The binder covers one face of a small, compact protein: a greasy patch on the strands, a few charged side chains beside it, and the flexible tail at the end of the chain. The target is the molybdopterin synthase sulfur carrier subunit from Bacteroidota, a member of a family whose glycine-glycine tail carries the sulfur. The binder is an antibody Fv, made of a VH and a VL domain.

Every structure here is predicted, and every shift in binding is a computational model's verdict on a predicted interface, not a laboratory measurement.

Target sequence: MKVCVKYFGMIAESAGKIEEVLELEQGLSIKELKDQQLKKYQIRDAESVQIAVNQNLDNEVELKDGDEVAFLPPFAGG

Starting binder: VH: QVQLQQPGSELVRPGASVKLSCKASGYDFTDTWLHWVKQRPGQGLEWIGNIFPGLALKNYNEKFKRKATLTVDTSSNTAYMELSSLTSEDSAVYFCTVEALKYWGQGTSVTVSS VL: DVVMTQTPLSLPVSLGDQASISCRSSQSLDDSDGGRSLHWYLQKPGQSPKLLIYKVSNRASGVPDRFSGSGSGTDFTLKISRVEAEDLGVYFCSQTFKNTYTFGGGTKLEIK

A model of the two together, with the target as the first chain:
Amino acid sequence: MKVCVKYFGMIAESAGKIEEVLELEQGLSIKELKDQQLKKYQIRDAESVQIAVNQNLDNEVELKDGDEVAFLPPFAGG
Amino acid sequence: QVQLQQPGSELVRPGASVKLSCKASGYDFTDTWLHWVKQRPGQGLEWIGNIFPGLALKNYNEKFKRKATLTVDTSSNTAYMELSSLTSEDSAVYFCTVEALKYWGQGTSVTVSS
Amino acid sequence: DVVMTQTPLSLPVSLGDQASISCRSSQSLDDSDGGRSLHWYLQKPGQSPKLLIYKVSNRASGVPDRFSGSGSGTDFTLKISRVEAEDLGVYFCSQTFKNTYTFGGGTKLEIK
């Protein structure tokens, strides 16, 4: 499945890009995607990063083909 | 330097609505969560909610979900909070604040008076 | 929602005294947003709150070293080693858990 990932604030600076399209295995969770991208770009304080899927922060659903995933700066960060 | 400019006071009638403004400068408005906090006289602070201006993405404290509406105008770097169906319980100082509640506006004192 | 309980409500002191303010959360903050998401603020009369301590023990820029924070789990403490007149006001703790802030009820630090 393909998802569009967007990075905001210092997350975008660490990633060196503001967006990318990822080809993912079917059934990859939002948490798994978050963890892999934060590790890939060596982003510290990973638990404070907020994830929005299709502009919704309630991320209990499975990722689907064509989803937009936003990596947002933390509430508690500067 | 980060600045959040709020009007000093608003006098409103019960049952009406008021739209409070928070004009931001000195940081990247679209990439920073902006929060609203209520403080009634002699009482503590209550977090109302926040907005991420770049996506207009909002979170509300459940207590305020039917009271407050958060919006932004990114062309003017201004955040707004509209309070509806005003009662005396809504008389308070309302702050906007950013960077995990590090930088605060001076607050707007809302007085609901018949 | 996480409930934050602050004690005491009022703390009368003499200048130069040590002051200690307690904040207790209804749930452990070890797994809060960003981990240990417990912060302390001072609000002086007629002013907006100002951040003093973030993530339990880190002093914000410009905050004197007479302020210290400690704690873990559900129990947290702010200490002021030698109270000065500029320290008077209301102290609030706060936490962030599941994208929601909650505050303690405040502790008024005042002169005896």
């Amino acid at each position: 499945m393909k998802v569009c990932v967007k990075y905001f604030g210092m997350i975008a600076e660490s990633a060196g890009k503001i967006e990318e399209v990822l080809e993912l295995e079917q059934g990859l969770s939002i948490k798994e995607l978050k963890d892999q991208q934060l590790k890939k770009y060596q982003i510290r304080d990973a638990e404070s990063v907020q994830i929005a899927v299709n502009q919704n922060l309630d991320n209990e659903v499975e990722l689907k083909d064509g989803d937009e995933v936003a990596f947002l700066p933390p509430f508690a960060g500067g | 330097q980060v600045q959040l400019q709020q009007p000093g006071s608003e006098l409103v009638r019960p049952g009406a609505s008021v739209k409070l403004s928070c004009k931001a400068s000195g940081y990247d408005f679209t990439d920073t969560w902006l929060h609203w906090v209520k403080q009634r006289p002699g009482q503590g602070l209550e977090w109302i909610g926040n907005i991420f201006p770049g996506l207009a993405l909002k979170n509300y404290n459940e207590k305020f979900k039917r009271k407050a509406t958060l919006t932004v105008d990114t062309s003017s770097n201004t955040a707004y909070m509209e309070l509806s169906s005003l009662t005396s319980e809504d008389s308070a100082v309302y702050f906007c604040t950013v960077e995990a509640l590090k930088y605060w506006g001076q607050g707007t004192s809302v007085t609901v008076s018949s | 929602d996480v409930v934050m309980t602050q004690t005491p409500l009022s703390l009368p002191v003499s200048l130069g005294d040590q002051a200690s303010i307690s904040c207790r959360s209804s749930q452990s903050l070890d797994d809060s947003d960003g981990g240990r998401s417990l912060h302390w603020y001072l609000q002086k009369p007629g002013q907006s709150p100002k951040l003093l301590i973030y993530k339990v023990s880190n002093r914000a820029s410009g905050v004197p070293d007479r302020f210290s924070g400690s704690g873990s789990g559900t129990d947290f403490t702010l200490k002021i080693s030698r109270v000065e007149a500029e320290d008077l006001g209301v102290y609030f703790c706060s936490q962030t858990f599941k994208n929601t802030y909650t505050f303690g009820g405040g502790t008024k630090l005042e002169i005896k």

Residues are numbered sequentially along each chain. In the starting design, VH Trp33, Asn50 and Phe52 cover the target's Phe75, Leu72, Pro73 and Phe8, while VH Leu57 sits on the target's Gln55 and Leu57. VL Lys55 forms a salt bridge with the target's Asp45, and VL Thr96, Asn99 and Tyr101 gather around Phe75. Each step mutates the baseline, meaning the best-ranked design so far.

## Step 1: VH Trp33, VH Leu55 and VL Asn99

The mutations are tyrosine in place of VH Trp33, isoleucine in place of VH Leu55, and valine in place of VL Asn99. Trp33 lies against the target's Leu72 and Phe75 and hydrogen-bonds to the backbone of Pro73. Leu55 rests on Phe8, and Asn99 hydrogen-bonds to Gln50 while touching Phe75.

The trio is predicted to be tolerated, ranking level with the baseline, which stays as it was. Tyr33 and Val99 keep Phe75 but lose their hydrogen bonds. Ile55 adds contacts with Ala70 and Leu72, which may offset that loss.

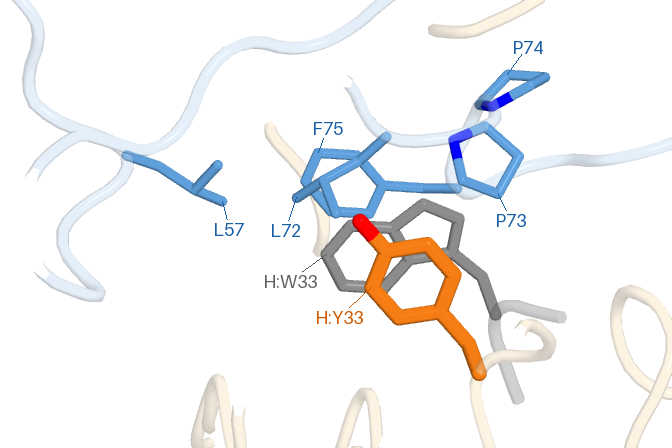
Tyrosine in place of VH Trp33, with the old side chain in gray, the new one in orange, and the target's Leu57, Leu72, Pro73, Pro74 and Phe75 in blue. In every panel, a dashed line is a polar contact in that particular model; the description keeps to bonds found in a majority of the models.

## Step 2: VH Thr30 and VH Lys58

Aspartate takes the place of VH Thr30, and isoleucine the place of VH Lys58. Neither original residue has a steady contact with the target.

The pair is predicted to be harmless, with no real change in rank, and the baseline is kept. The new side chains find no steady contact either, which probably explains the flat result.

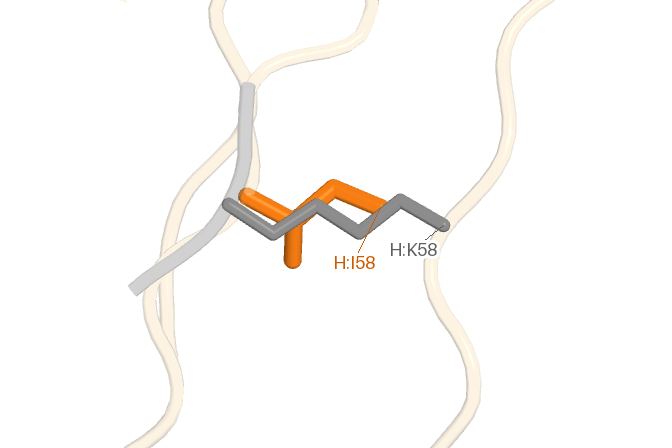
Isoleucine in place of VH Lys58, with no target residue close enough to be drawn.

## Step 3: VH Leu57 and VH Asn59

Both mutations bring in aspartate, in place of VH Leu57 and VH Asn59. Leu57 covers the target's Gln55 and Leu57; Asn59 lightly brushes the target's Leu57 and Phe75.

This variant ranks far lower and is dropped. The model offers no pose reliable enough to read contacts from. A likely reason is that two negative charges suit a greasy neighborhood poorly, though the mutations cannot be judged separately.

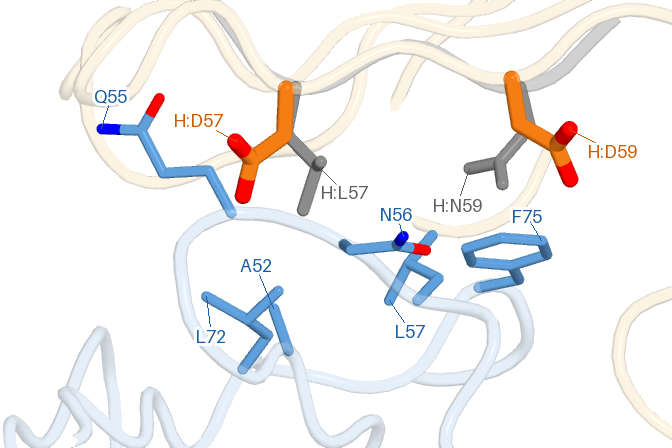
Aspartate in place of VH Leu57 and VH Asn59, laid onto the earlier design's pose near the target's Ala52, Gln55, Asn56, Leu57, Leu72 and Phe75.

## Step 4: VH Asp31 and VH Ala100

Here glutamate replaces VH Asp31 and leucine replaces VH Ala100. Asp31 touches Gly9 and hydrogen-bonds to its backbone. Ala100 shares a backbone-to-backbone hydrogen bond with Phe75 and rests on Ala76.

Predicted affinity decreases, and the baseline stands. Again there is no trustworthy pose. Glutamate keeps the charge of aspartate but is longer, which may upset the fit at Gly9; the leucine could equally be at fault.

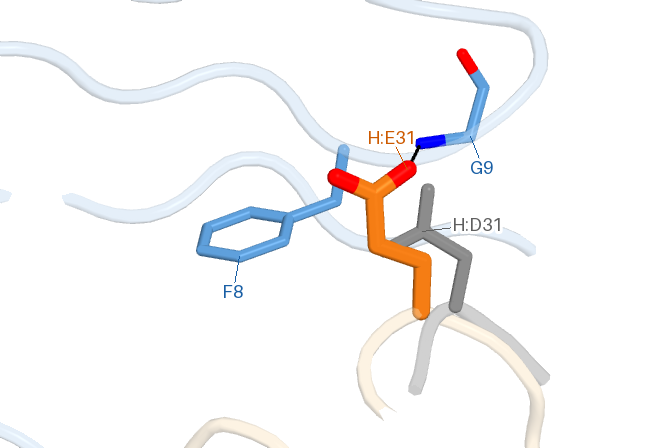
Glutamate in place of VH Asp31, beside the target's Phe8 and Gly9.

## Step 5: VH Leu57, VH Ala100 and VL Ser37

The mutations are alanine in place of VH Leu57, lysine in place of VH Ala100, and asparagine in place of VL Ser37. Leu57 and Ala100 have the contacts already described, and Ser37 just reaches Ala76.

Together they are predicted to be advantageous, and all three enter the baseline. Ala57 still meets the target's Leu57 but gives up Gln55. Lys100 loses the backbone bond to Phe75 yet lies along Ala76 and Gly77, and Asn37 lightly meets Gly77. Lysine's greater length may help by reaching farther along the tail, but the gain belongs to the set.

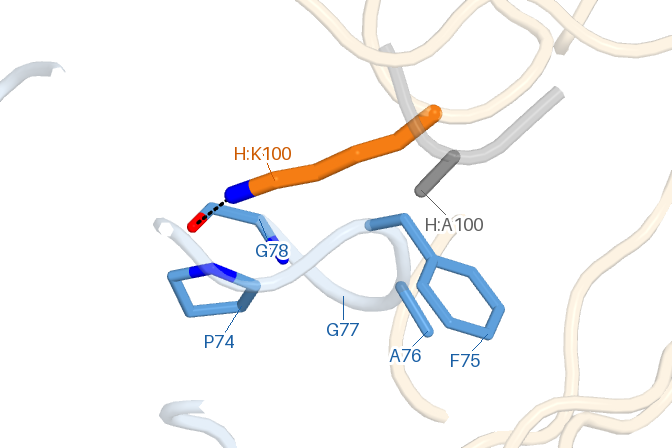
Lysine in place of VH Ala100, beside the target's Pro74, Phe75, Ala76, Gly77 and Gly78.

## Step 6: VL Gly35 and VL Tyr101

Isoleucine goes in for VL Gly35, which has no steady contact, and valine for VL Tyr101, which touches Phe75 and Ala76 and hydrogen-bonds to the backbone of Phe75.

The new design ranks higher, so both mutations are carried forward. Ile35 now rests on Asp45. Val101 keeps Phe75 but not the hydrogen bond, while VH Lys100 gains one to the backbone of Gly77. Perhaps the side chain that glycine lacked makes up for the lost tyrosine contacts; the two mutations are not separated.

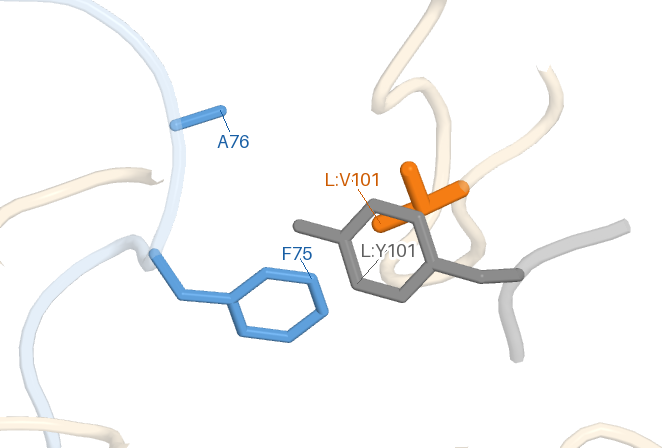
Valine in place of VL Tyr101, beside the target's Phe75 and Ala76.

## Step 7: VH Asn59, VL Thr96 and VL Asn99

This step places histidine at VH Asn59, isoleucine at VL Thr96 and tyrosine at VL Asn99. In the baseline, Asn59 skims Gln50, Leu57 and Phe75, Thr96 sits on Ala76, and Asn99 touches Ser48, Gln50 and Phe75.

The combination is predicted to be strongly damaging, and the baseline does not move. His59 settles more firmly on Leu57 and Phe75, Ile96 keeps Ala76, and Tyr99 loses only Ser48. However, VH Lys100 drops its contacts with Phe75 and Ala76. All three newcomers are bulkier, so crowding around the tail is a plausible but unproven cause.

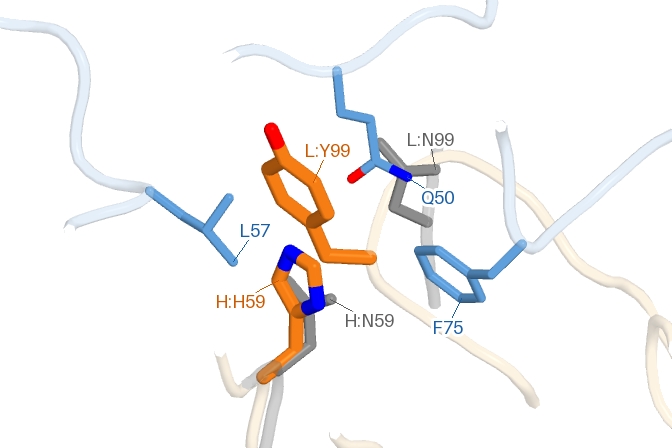
Tyrosine in place of VL Asn99 and histidine in place of VH Asn59, with the old binder laid onto the new pose near the target's Gln50, Leu57 and Phe75.

## Step 8: VH Trp33 and VL Lys55

Methionine replaces VH Trp33, and leucine replaces VL Lys55. Trp33 now spans Gln50, Leu72 and Phe75, with its hydrogen bond to the backbone of Pro73; Lys55 lies against Gly77.

Predicted affinity decreases sharply, and neither mutation is kept. The whole pose shifts. Met33 touches only the target's Leu57, the new VL Leu55 has no steady contact, and VH Lys100 loses Gly77. Methionine has no aromatic ring to fill tryptophan's place, a likely contributor, although the VL mutation may share the blame.

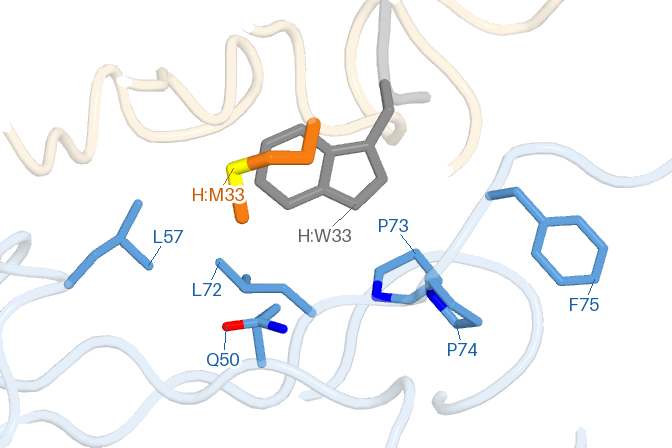
Methionine in place of VH Trp33, near the target's Gln50, Leu57, Leu72, Pro73, Pro74 and Phe75.

## Step 9: VH Lys100, VL Ser32 and VL Asn99

Glutamine stands in for VH Lys100, lysine for VL Ser32 and arginine for VL Asn99. Lys100 runs along Phe75, Ala76 and Gly77 and hydrogen-bonds to the backbone of Gly77. Ser32 bonds to Glu47 through both its backbone and its side chain. Asn99 touches Ser48, Gln50 and Phe75.

The result is a tie, and the baseline remains. Gln100 keeps the tail contacts without the hydrogen bond. Lys32 stays on Glu47, while Arg99 holds Gln50 but comes near the target's Lys34. That meeting of like charges may cancel some of the benefit of adding positive charge near Glu47.

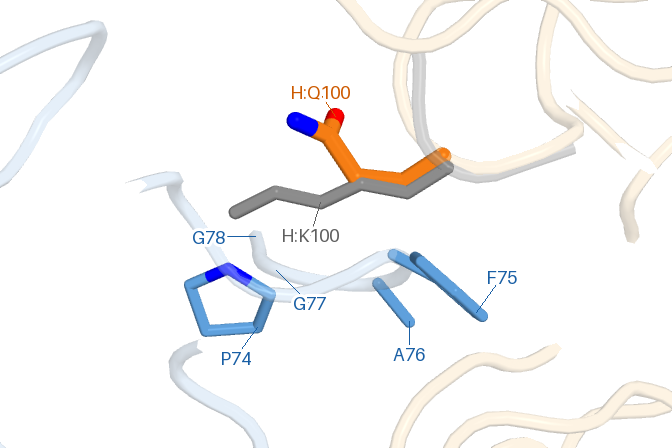
Glutamine in place of VH Lys100, beside the target's Pro74, Phe75, Ala76, Gly77 and Gly78.

## Step 10: VH Lys100 and VL Tyr54

The mutations are tryptophan in place of VH Lys100 and valine in place of VL Tyr54, a framework residue resting on Gly77 and Gly78.

They are predicted to be tolerated, with no gain to carry forward. Trp100 covers Phe75, Ala76 and Gly78 and hydrogen-bonds to the backbone of Pro74, whereas Val54 reaches nothing steadily. The large aromatic side chain at position 100 may compensate for what is lost at 54.

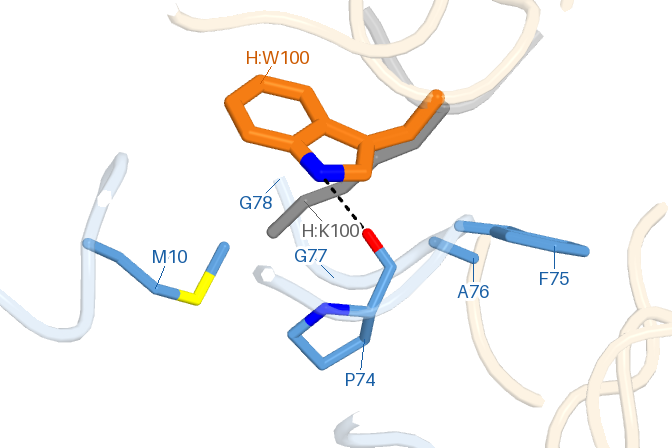
Tryptophan in place of VH Lys100, near the target's Met10, Pro74, Phe75, Ala76, Gly77 and Gly78.

## Step 11: VL Asp33, VL Tyr54 and VL Phe97

Three VL mutations come together: valine for Asp33, tryptophan for Tyr54 and glutamine for Phe97. Asp33 bonds through its backbone to Arg44 and through its side chain to the backbone of Ala46. Tyr54 rests on Gly77 and Gly78, and Phe97 barely meets Glu47.

Rank is essentially unchanged, and the baseline holds. Val33 keeps the backbone bond but, having a nonpolar side chain, cannot replace the other. Trp54 keeps both glycines, and Gln97 has no steady contact. The lost side-chain bond seems to matter little in this setting.

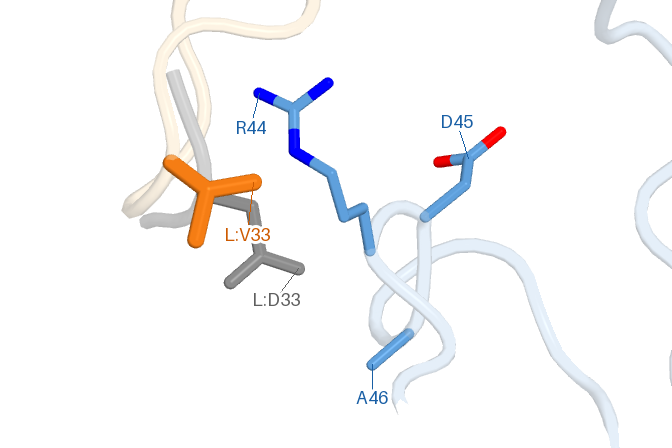
Valine in place of VL Asp33, beside the target's Arg44, Asp45 and Ala46.

## Step 12: VH Lys100 and VL Asp31

Glutamine again replaces VH Lys100, this time with lysine in place of VL Asp31, which sits uncomfortably near the like-charged Asp45 and Glu47.

The pair ranks about even with the baseline, which is retained. Lys31 forms a salt bridge with Asp45, as opposite charges allow. Yet VL Ser32 loses its side-chain bond to Glu47, and VL Asp33 loses its bonds to Arg44 and Ala46, which may offset the improvement.

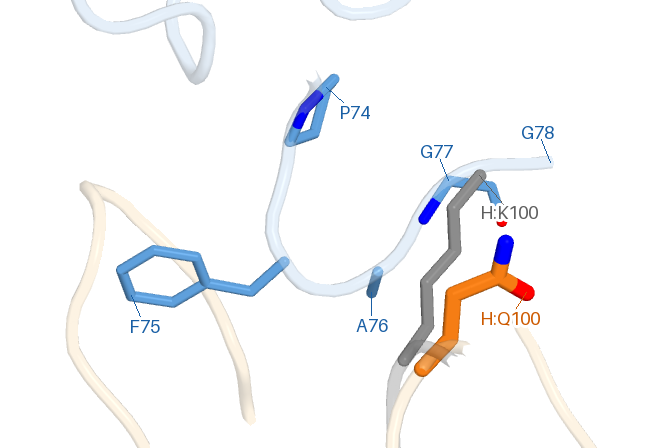
Glutamine in place of VH Lys100, in the variant that also changes VL Asp31, beside the target's Pro74, Phe75, Ala76, Gly77 and Gly78.

## Step 13: VH Leu55, VH Lys58 and VL Asp33

Glutamate replaces VH Leu55, arginine replaces VH Lys58, and glutamate replaces VL Asp33. Leu55 rests on Phe8 and Leu72, Lys58 only skims the target's Leu57, and Asp33 bonds to Arg44 and Ala46 as before.

These mutations are predicted to be harmless overall, and the baseline is unchanged. Glu55 gains a salt bridge with Lys6 but also sits near the like-charged Glu68. Arg58 behaves like the lysine, and Glu33 bonds to the backbone of Asp45. Meanwhile VH Lys100 loses its tail contacts, so gains and losses may balance.

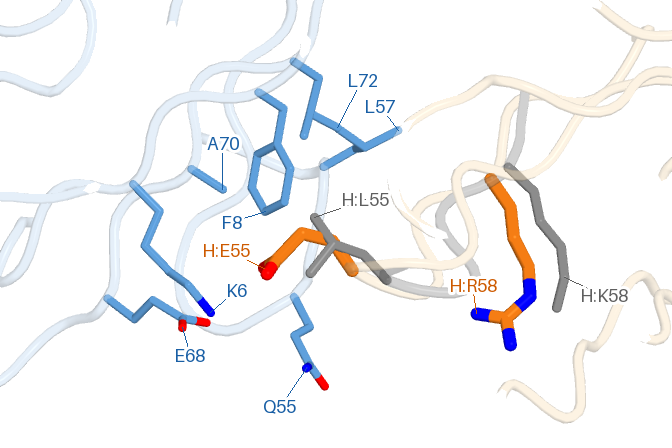
Glutamate in place of VH Leu55 and arginine in place of VH Lys58, near the target's Lys6, Phe8, Gln55, Leu57, Glu68, Ala70 and Leu72.

## Step 14: VH Leu55 and VL Lys98

Tyrosine takes over from VH Leu55, and asparagine from VL Lys98, which only just touches Glu47.

This design ranks lower and is set aside. Tyr55 makes many contacts of its own, including a hydrogen bond to Glu68, but VH Ala57 loses the target's Leu57 and VH Lys100 loses its bond to Gly77. The larger side chain may gain locally at its neighbors' expense; Asn98, with no steady contact, cannot be ruled out as a cause.

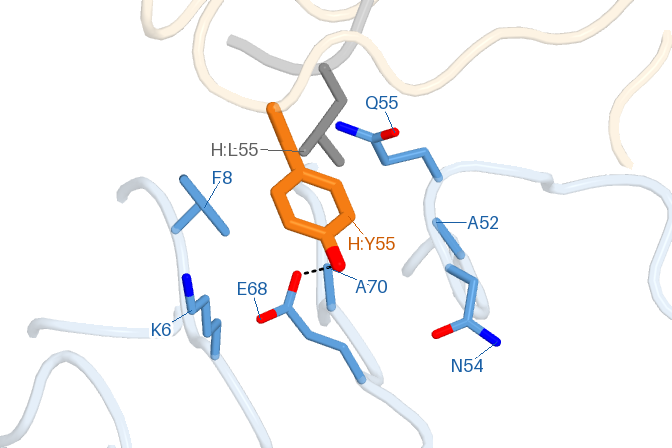
Tyrosine in place of VH Leu55, near the target's Lys6, Phe8, Ala52, Asn54, Gln55, Glu68 and Ala70.

## Step 15: VH Gly54 and VH Lys58

Alanine replaces VH Gly54, which has no steady contact, and isoleucine replaces VH Lys58, which skims the target's Leu57.

The pair is predicted to be helpful, and both mutations join the baseline. Ala54 now rests on Phe8, while Ile58 does no more than Lys58 did. The small nonpolar contact with Phe8 is the likelier source of the gain, though the two are not tested apart here.

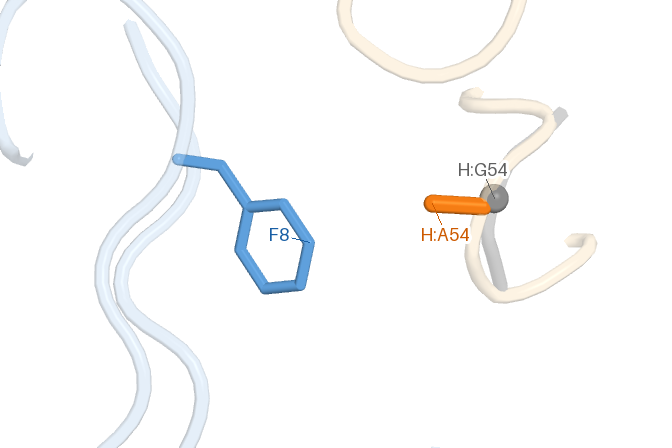
Alanine in place of VH Gly54, beside the target's Phe8.

## Step 16: VH Leu101, VL Asp31 and VL Asn99

Methionine replaces VH Leu101, asparagine replaces VL Asp31, and arginine replaces VL Asn99. Leu101 has no steady contact, Asp31 is still close to Asp45 and Glu47, and Asn99 touches Gln50 and Phe75.

No meaningful change in rank follows, and the baseline stays. Met101 grazes Phe75 and Ala76. Asn31 removes a like charge and hydrogen-bonds to Asp45, but Arg99 puts another near Lys34, even as it bonds to the backbone of Val49. These effects may roughly cancel.

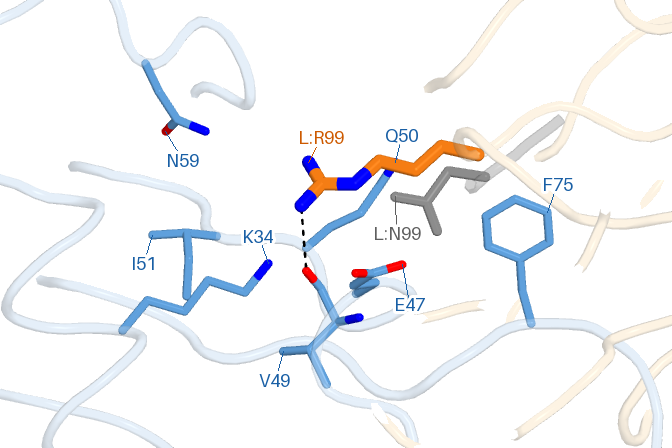
Arginine in place of VL Asn99, near the target's Lys34, Glu47, Val49, Gln50, Ile51, Asn59 and Phe75.

## Step 17: VH Ala57 and VH Lys100

Valine replaces VH Ala57, which touches the target's Leu57, and glutamate replaces VH Lys100, which lies along Phe75, Ala76 and Gly77.

The two are predicted to be tolerated, but they do not displace the baseline. Val57 adds Gln55, and Glu100 keeps the tail contacts with a hydrogen bond to the backbone of Gly77. Elsewhere, VH Leu55 loses Leu72 and VL Val101 loses Phe75. Reversing the charge at position 100 seems to matter little, perhaps because the tail residues it touches are uncharged.

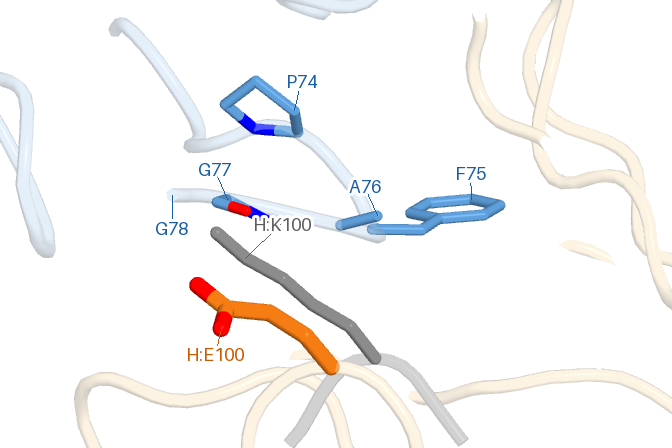
Glutamate in place of VH Lys100, beside the target's Pro74, Phe75, Ala76, Gly77 and Gly78.

## The best design and what this target wants

The overall best is the baseline set in step 15. It combines the mutations kept in steps 5, 6 and 15, and ranks far higher than the starting design.

Final binder: VH: QVQLQQPGSELVRPGASVKLSCKASGYDFTDTWLHWVKQRPGQGLEWIGNIFPALAAINYNEKFKRKATLTVDTSSNTAYMELSSLTSEDSAVYFCTVEKLKYWGQGTSVTVSS VL: DVVMTQTPLSLPVSLGDQASISCRSSQSLDDSDGIRNLHWYLQKPGQSPKLLIYKVSNRASGVPDRFSGSGSGTDFTLKISRVEAEDLGVYFCSQTFKNTVTFGGGTKLEIK

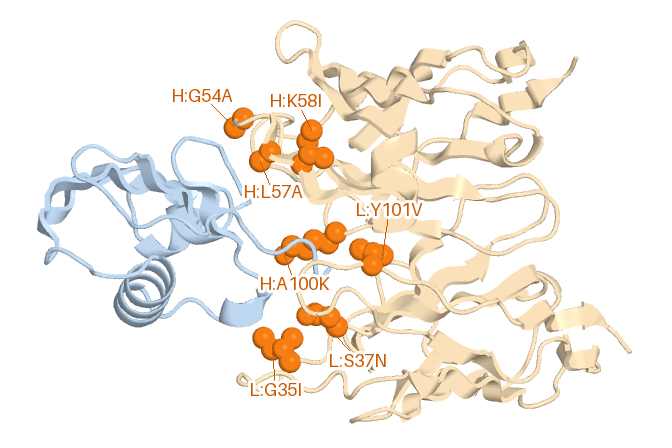
The whole final complex, with the target in pale blue, the binder in pale orange, and the side chains that differ from the start as orange spheres.

The predictions favor a binder that grips the target's Phe75 and tail while covering the nonpolar patch around Phe8, Leu57 and Leu72. At VH 33 they favor an aromatic side chain: tyrosine is tolerated in place of tryptophan, while methionine appears in a variant that falls far behind. VH 54 seems to suit a small nonpolar residue against Phe8. VH 57 accepts alanine or valine, but aspartate is best avoided, with the caution that it was tried only alongside a second aspartate at 59. Position 59 itself is best left as asparagine, since both variants that change it do badly in company.

VH 100 is more forgiving than it looks. Lysine arrives in a favorable set, and glutamine, tryptophan and glutamate all hold level in theirs, so reaching the tail may matter more than charge. Leucine appears only in a losing pair. At VH 55, leucine remains a sound choice: isoleucine and glutamate bring no gain, and the tyrosine variant ranks lower.

On the VL side, isoleucine at 35 and valine at 101 are favored as a pair. Positions 31 and 33 sit by an acidic stretch, yet new charge pairs or hydrogen bonds there bring no predicted gain. VL 99 tolerates valine or arginine, while tyrosine is suspect. The broader lesson is to judge a mutation by the whole interface: a new contact helps little if its neighbors let go of theirs.